Student: The target is the regulator of nucleoside diphosphate kinase from Cyclobacterium: MIPLIKTSDADAIFSTINELTPEEKTKEVRQLVSEIQHAKKVTDASMPRKVIQLNSYFEAKFEKNEQLIAMTLVLPKAADLEANRLSLFSPLGVALIGYKEGDRVEWPLPVGRRIIQILKVKNPETVPAS

The starting nanobody is: QGQLVESGGGLVQPGGSLRLSCADAGSIFFIFALGWYRQAPGKERELVARISYDGSTKYADFVKGRFTISRDNAKSTLYLQMNSLKPEDTAMYYCAKSDINSGGLAGLYWGQGTRVTVSA

Tutor: Every structure and effect here comes from computational prediction, not measurement.

Student: Numbering sequentially, the binder's Asp99 touches target Leu81, Leu86, Ser87 and Ser90, Ile100 meets Ser87, Ser102 grazes Thr26, and Ser56 has no steady partner. What would you expect from Ser56Arg/Asp99Ala/Ile100Met/Ser102Tyr?

Tutor: Expect stronger binding, so these swaps carry forward. In CDR2, Arg56 forms a salt bridge with target Glu28, though near Lys27. In CDR3, Ala99 keeps target Leu81 and Leu86, Met100 adds Pro76, and Tyr102 lies against Glu24 and Thr26. Any of these could contribute.

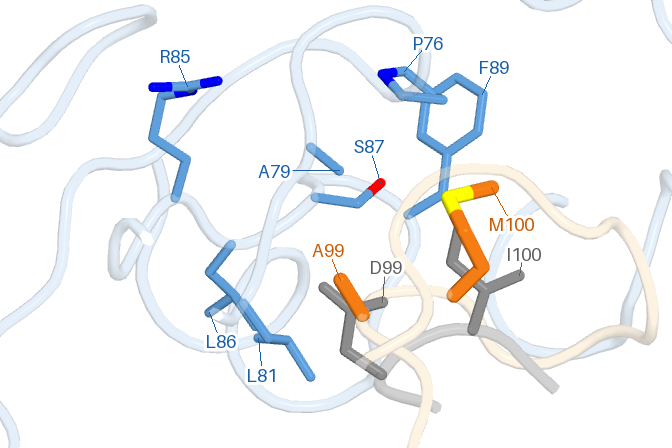
Asp99Ala/Ile100Met, old side chains gray and new orange, with target residues including Pro76, Leu81 and Ser87 in blue. The close-ups each come from a single predicted structure, whose polar contacts are dashed; only those that persist from model to model count as bonds in the text.

Student: Binder Ala106 has no steady contact. Does binding go down after Ala106Ile?

Tutor: Yes, predicted binding falls. No reliable pose emerges, leaving the cause unclear.

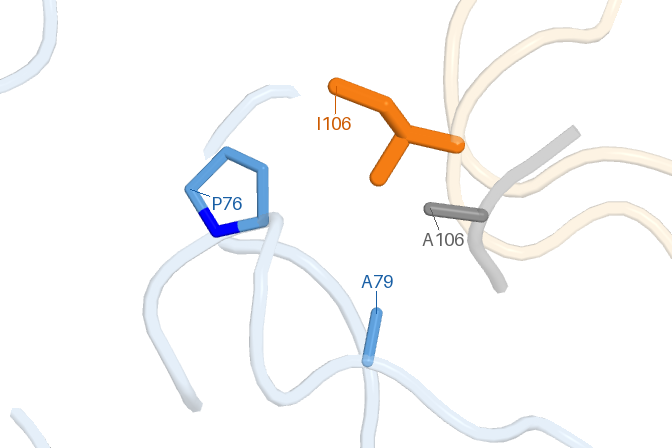
Ala106Ile with target Pro76 and Ala79.

Student: Binder Leu108 also lacks a partner. True or false: Ala106Ile/Leu108Ala boosts affinity.

Tutor: True, predicted affinity rises, making this the best design so far. Ile106 brushes target Pro76, and binder Gly107 gains a backbone hydrogen bond with target Leu81. Since Ala106Ile alone loses, trimming Leu108 may let the loop accommodate it.

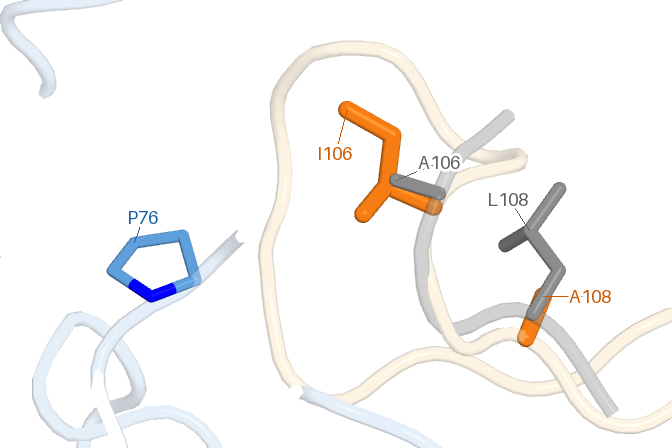
Ala106Ile/Leu108Ala with target Pro76.

Student: Binder Phe30 touches target Phe62 and Arg114, Arg56 pairs with Glu28, Ser98 grazes Leu81, and Gly107 bonds to it. What's the outcome of Phe30Glu/Arg56Tyr/Ser98Met/Gly107Leu?

Tutor: A large predicted reduction, without a dependable pose. Losing aromatic packing could matter, but the swaps cannot be separated.

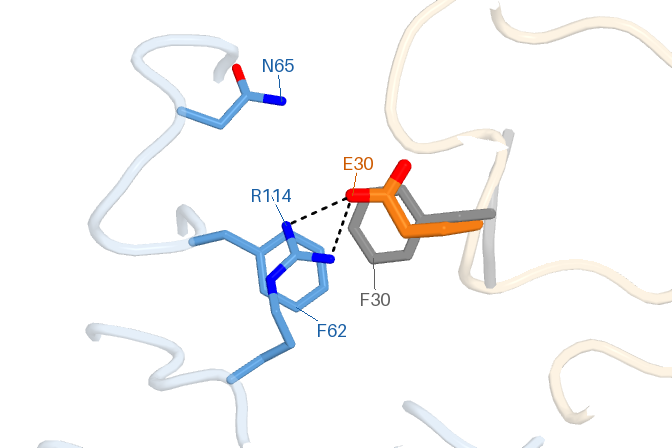
Phe30Glu with target Phe62, Asn65 and Arg114.

Student: Binder Asp54 pairs with target Lys27, Met100 touches Pro76, Asn101 bonds to Glu28, and Tyr109 meets Glu82. Can I order Asp54Trp/Met100Tyr/Asn101Lys/Tyr109Lys without losing binding?

Tutor: No, binding is predicted to drop. Trp54 covers target Pro108, Leu109 and Pro110, and Lys101 pairs with Glu24. That apparently cannot repay losing salt bridges to target Lys27 and Glu23.

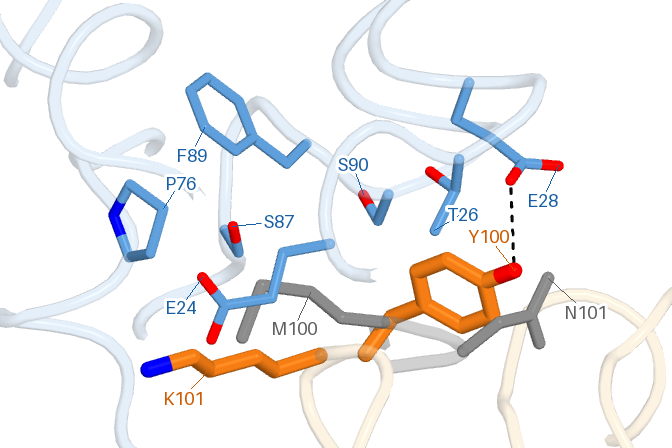
Met100Tyr/Asn101Lys with target Glu24, Thr26, Glu28 and Ser90.

Student: Binder Ala99 now grazes target Leu81, Leu86 and Ser90, while Tyr102 contacts Glu24 and Thr26. What would you expect from Ala99His/Tyr102Ser?

Tutor: Expect weaker binding. His99 adds contacts, including a hydrogen bond to target Ser87, but Ser102 only skims the surface and binder Met100 leaves target Pro76. The lost packing probably outweighs the gain.

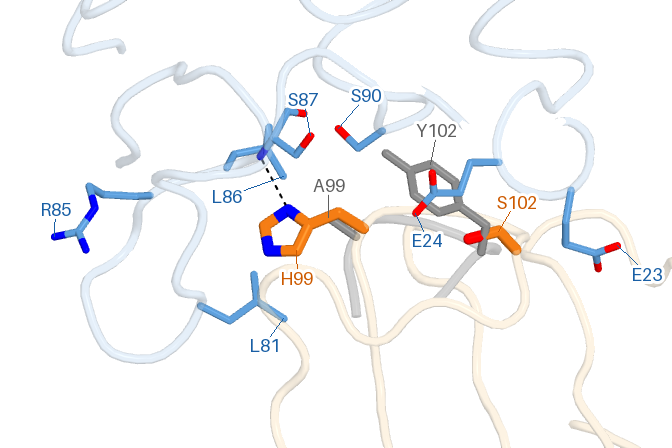
Ala99His/Tyr102Ser with target Glu24, Leu81 and Ser87.

Student: Binder Tyr53 hydrogen-bonds to target Glu28 and rests against Pro91 and Leu109. Does Tyr53Arg lower binding?

Tutor: Yes, predicted binding falls sharply, with no trustworthy pose. The partly nonpolar site may need the ring more than a charge complementing Glu28.

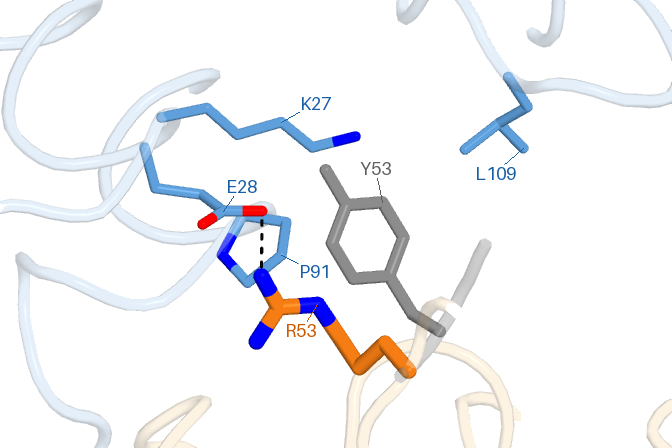
Tyr53Arg with target Lys27, Glu28, Pro91 and Leu109.

Student: Binder Ser98 grazes target Leu81, and Gly104 has no steady contact. True or false: Ser98Tyr/Gly104Ser boosts affinity.

Tutor: True, computed affinity rises, and both swaps stay. Neither gains contacts, but binder Asn101 forms a backbone hydrogen bond with target Phe89, and Tyr102 trades target Thr26 for Leu20. CDR3 may be settling into a better shape.

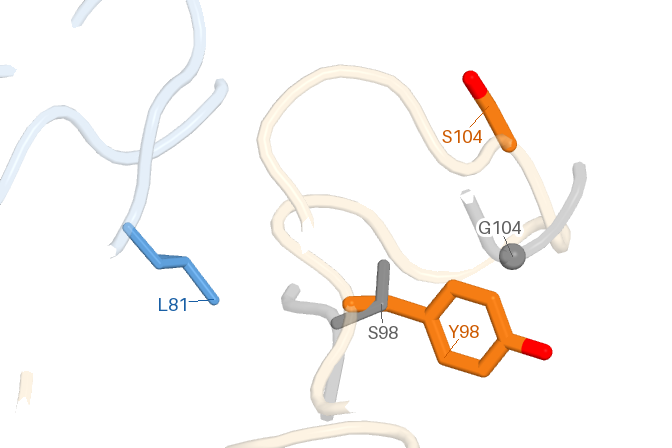
Ser98Tyr/Gly104Ser with target Leu81.

Student: Binder Tyr102 now nestles against target Leu20, Glu24, Val29 and Phe89. What's the outcome of Tyr102Val?

Tutor: A predicted reduction. Valine only brushes target Thr26 and is probably too short to fill that largely hydrophobic patch.

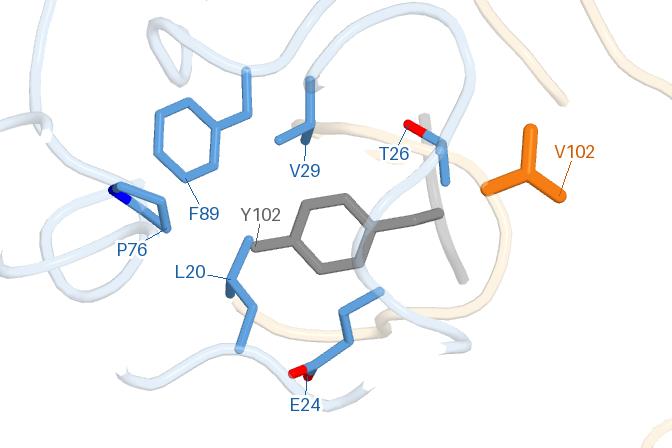
Tyr102Val with target Leu20, Glu24, Val29 and Phe89.

Student: Binder Gly103 has no steady partner. Can I order Gly103Asp without losing binding?

Tutor: Yes, predicted binding improves, so this mutant becomes the best design so far. Asp103 merely grazes target Glu24, while binder Arg50 and Lys58 lose salt bridges to target Glu23. The contacts don't explain the gain.

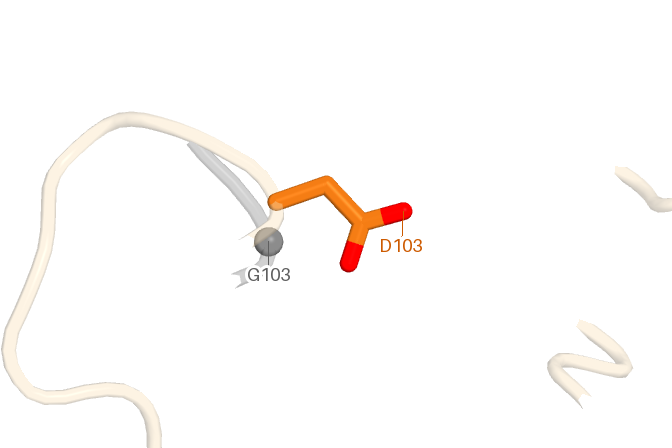
Gly103Asp, with no target residue close enough to draw.

Student: Binder Ala99 touches target Leu81, and Met100 meets Pro76 and Ser87. What would you expect from Ala99Tyr/Met100Trp?

Tutor: Expect much weaker binding. Tyr99 gains contacts, but Trp100 leaves methionine's site and binder Asn101 loses its backbone bond to target Phe89. The added bulk probably displaces the loop.

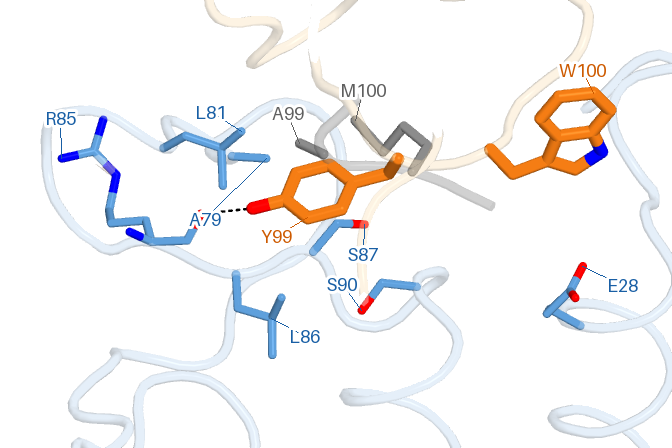
Ala99Tyr/Met100Trp with target Glu28, Leu81 and Arg85.

Student: Does binding go down with Ala99Ser, at that same contact with target Leu81?

Tutor: Yes, modelled binding declines. Serine still touches Leu81, but binder Asn101 loses packing against target Phe89. Even a small polar group may unsettle this spot.

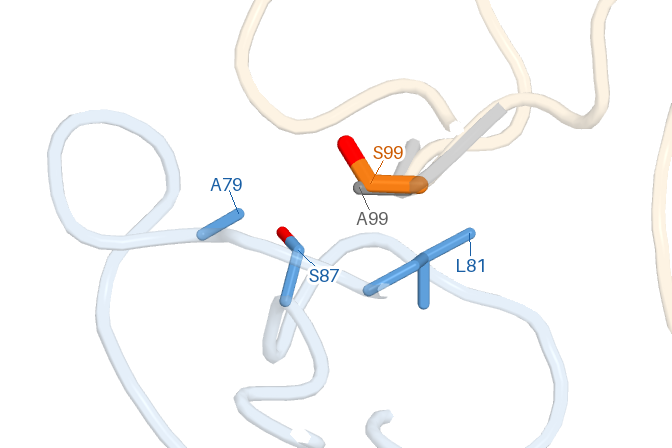
Ala99Ser with target Ala79, Leu81 and Ser87.

Student: Binder Tyr53 contacts target Glu28, Pro91 and Trp107, while Asn101 hydrogen-bonds to Thr26 and Phe89. True or false: Tyr53Arg/Asn101Ser boosts affinity.

Tutor: False; predicted affinity falls steeply and the pose shifts. Arg53 lands near the like charge of target Arg114, and Ser101 bonds to target Glu28 instead. Tyr53Arg is already damaging alone, so serine's share is uncertain.

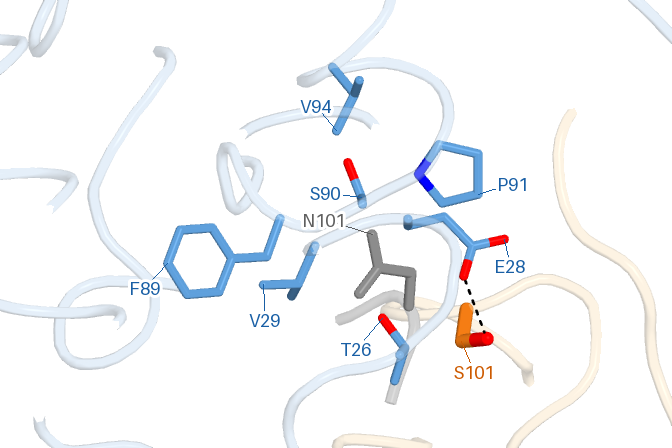
Asn101Ser with target Thr26, Glu28 and Phe89.

Student: Binder Gly26 grazes target Gln67, and Arg56 pairs with Glu28 beside Lys27. What's the outcome of Gly26Ala/Arg56Lys?

Tutor: No meaningful predicted shift, so neither is kept. Ala26 still grazes Gln67, and Lys56 has no steady contact, suggesting that the salt bridge itself is dispensable.

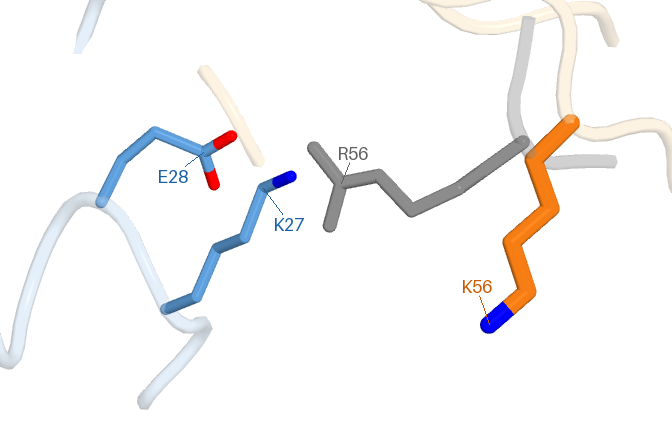
Arg56Lys with target Lys27 and Glu28.

Student: With binder Arg56 on target Glu28 and Ala99 on Leu81, can I order Arg56Ser/Ala99Asp without losing binding?

Tutor: No, a large drop is predicted. Ser56 has no steady partner, and Asp99 leaves target Leu81 for Leu86, Ser87 and Ser90. Either charge change could contribute.

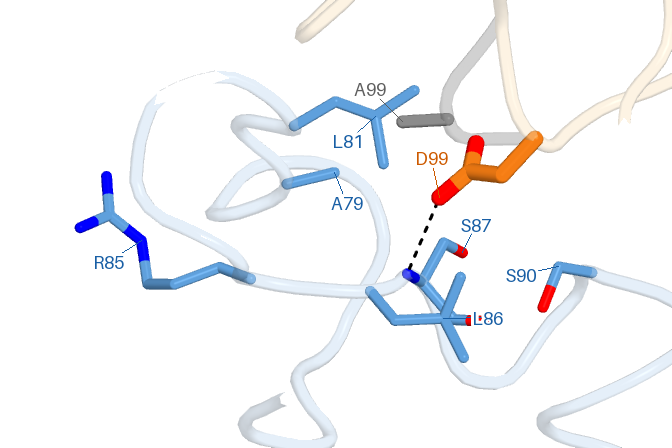
Ala99Asp with target Leu81, Leu86, Ser87 and Ser90.

Student: What would you expect from Ala99Lys, replacing the methyl group against target Leu81?

Tutor: Expect far weaker binding. No convincing pose appears, but a long, charged side chain plausibly fits poorly there.

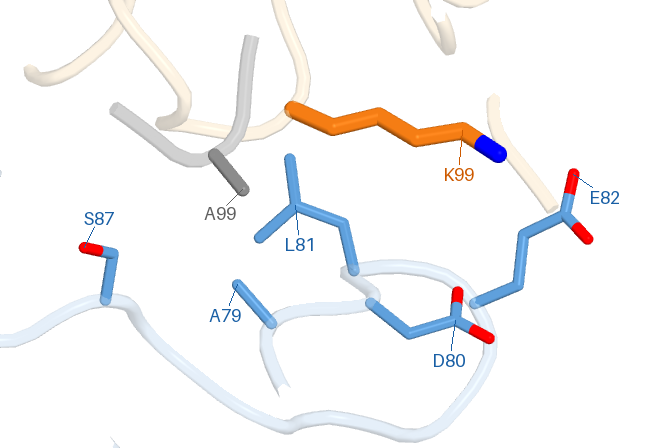
Ala99Lys with target Asp80, Leu81 and Glu82.

Student: Binder Ile28 touches target Gln67 and Ile69, Met100 meets Pro76 and Ser87, Ile106 meets Lys77, and Ser52 lacks a partner. Does Ile28Leu/Ser52Thr/Met100Leu/Ile106Lys lower binding?

Tutor: Yes, predicted binding drops greatly. The swapped positions keep most partners, yet binder Asn101 loses its backbone-to-backbone bond with target Phe89 and packing against Phe89 and Ser90. The damage may be indirect.

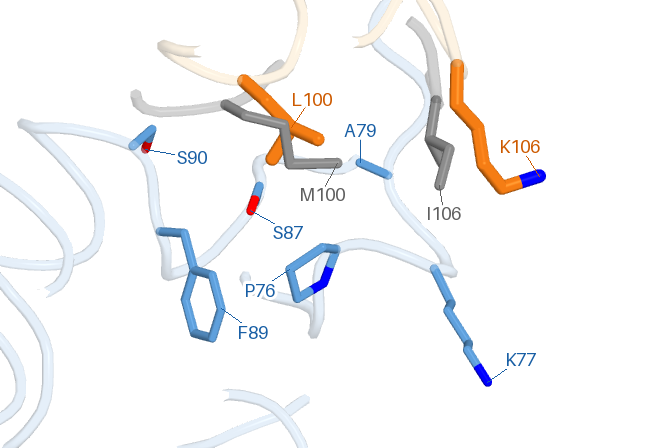
Met100Leu/Ile106Lys with target Pro76, Lys77 and Ser87.

Student: True or false: Ala99Asp alone, at the contact with target Leu81, boosts affinity.

Tutor: False; predicted affinity falls. Asp99 touches target Ser90 instead, and binder Asn101 loses its backbone bond to Phe89. The drop is smaller than with Arg56Ser included, so positive charge at binder position 56 may help.

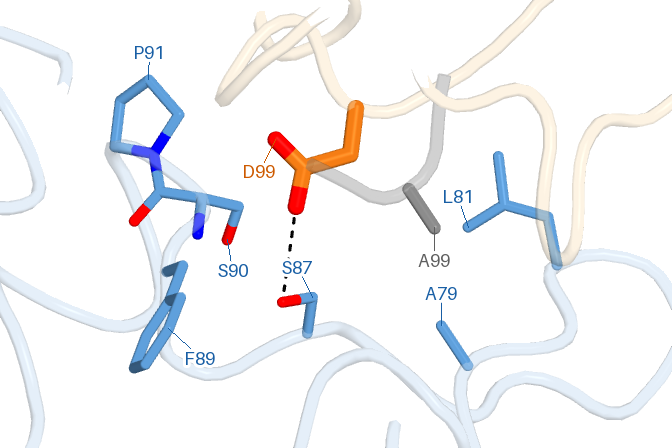
Ala99Asp with target Leu81, Phe89 and Ser90.

Student: Which design is best overall?

Tutor: The one carrying Ser56Arg/Ser98Tyr/Asp99Ala/Ile100Met/Ser102Tyr/Gly103Asp/Gly104Ser/Ala106Ile/Leu108Ala. Its interface is confidently modelled, and its predicted binding far exceeds the starting design's: QGQLVESGGGLVQPGGSLRLSCADAGSIFFIFALGWYRQAPGKERELVARISYDGRTKYADFVKGRFTISRDNAKSTLYLQMNSLKPEDTAMYYCAKYAMNYDSLIGAYWGQGTRVTVSA

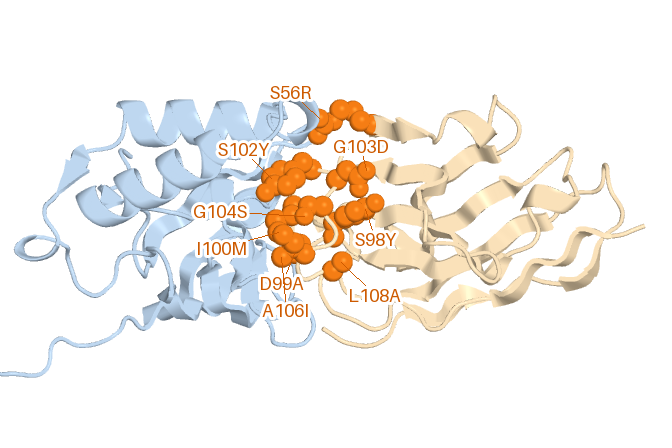
The final complex, target pale blue and binder pale orange, with changed side chains as orange spheres.

Student: What does this target want from a binder?

Tutor: The predictions favor a hydrophobic CDR1, with Phe30 and Ile31 against target Phe62 and Phe32 against Leu81. In CDR2, they favor aromatic Tyr53 against target Glu28 and Pro91, and probably a positive residue at 56. Binder Asp54 pairs with target Lys27, though neither it nor CDR1 is varied alone.

In CDR3, they favor small, nonpolar Ala99 beside target Leu81, a large aromatic at 102 reaching target Leu20, Val29 and Phe89, and a loop shape that lets binder Asn101 and Gly107 bond to the target's backbone. Asp103 helps, as does Ile106 when joined by Ala108. They argue against arginine at 53, polar or bulky residues at 99, shrinking 102, and pulling Asn101 away from target Phe89, even when new contacts appear elsewhere.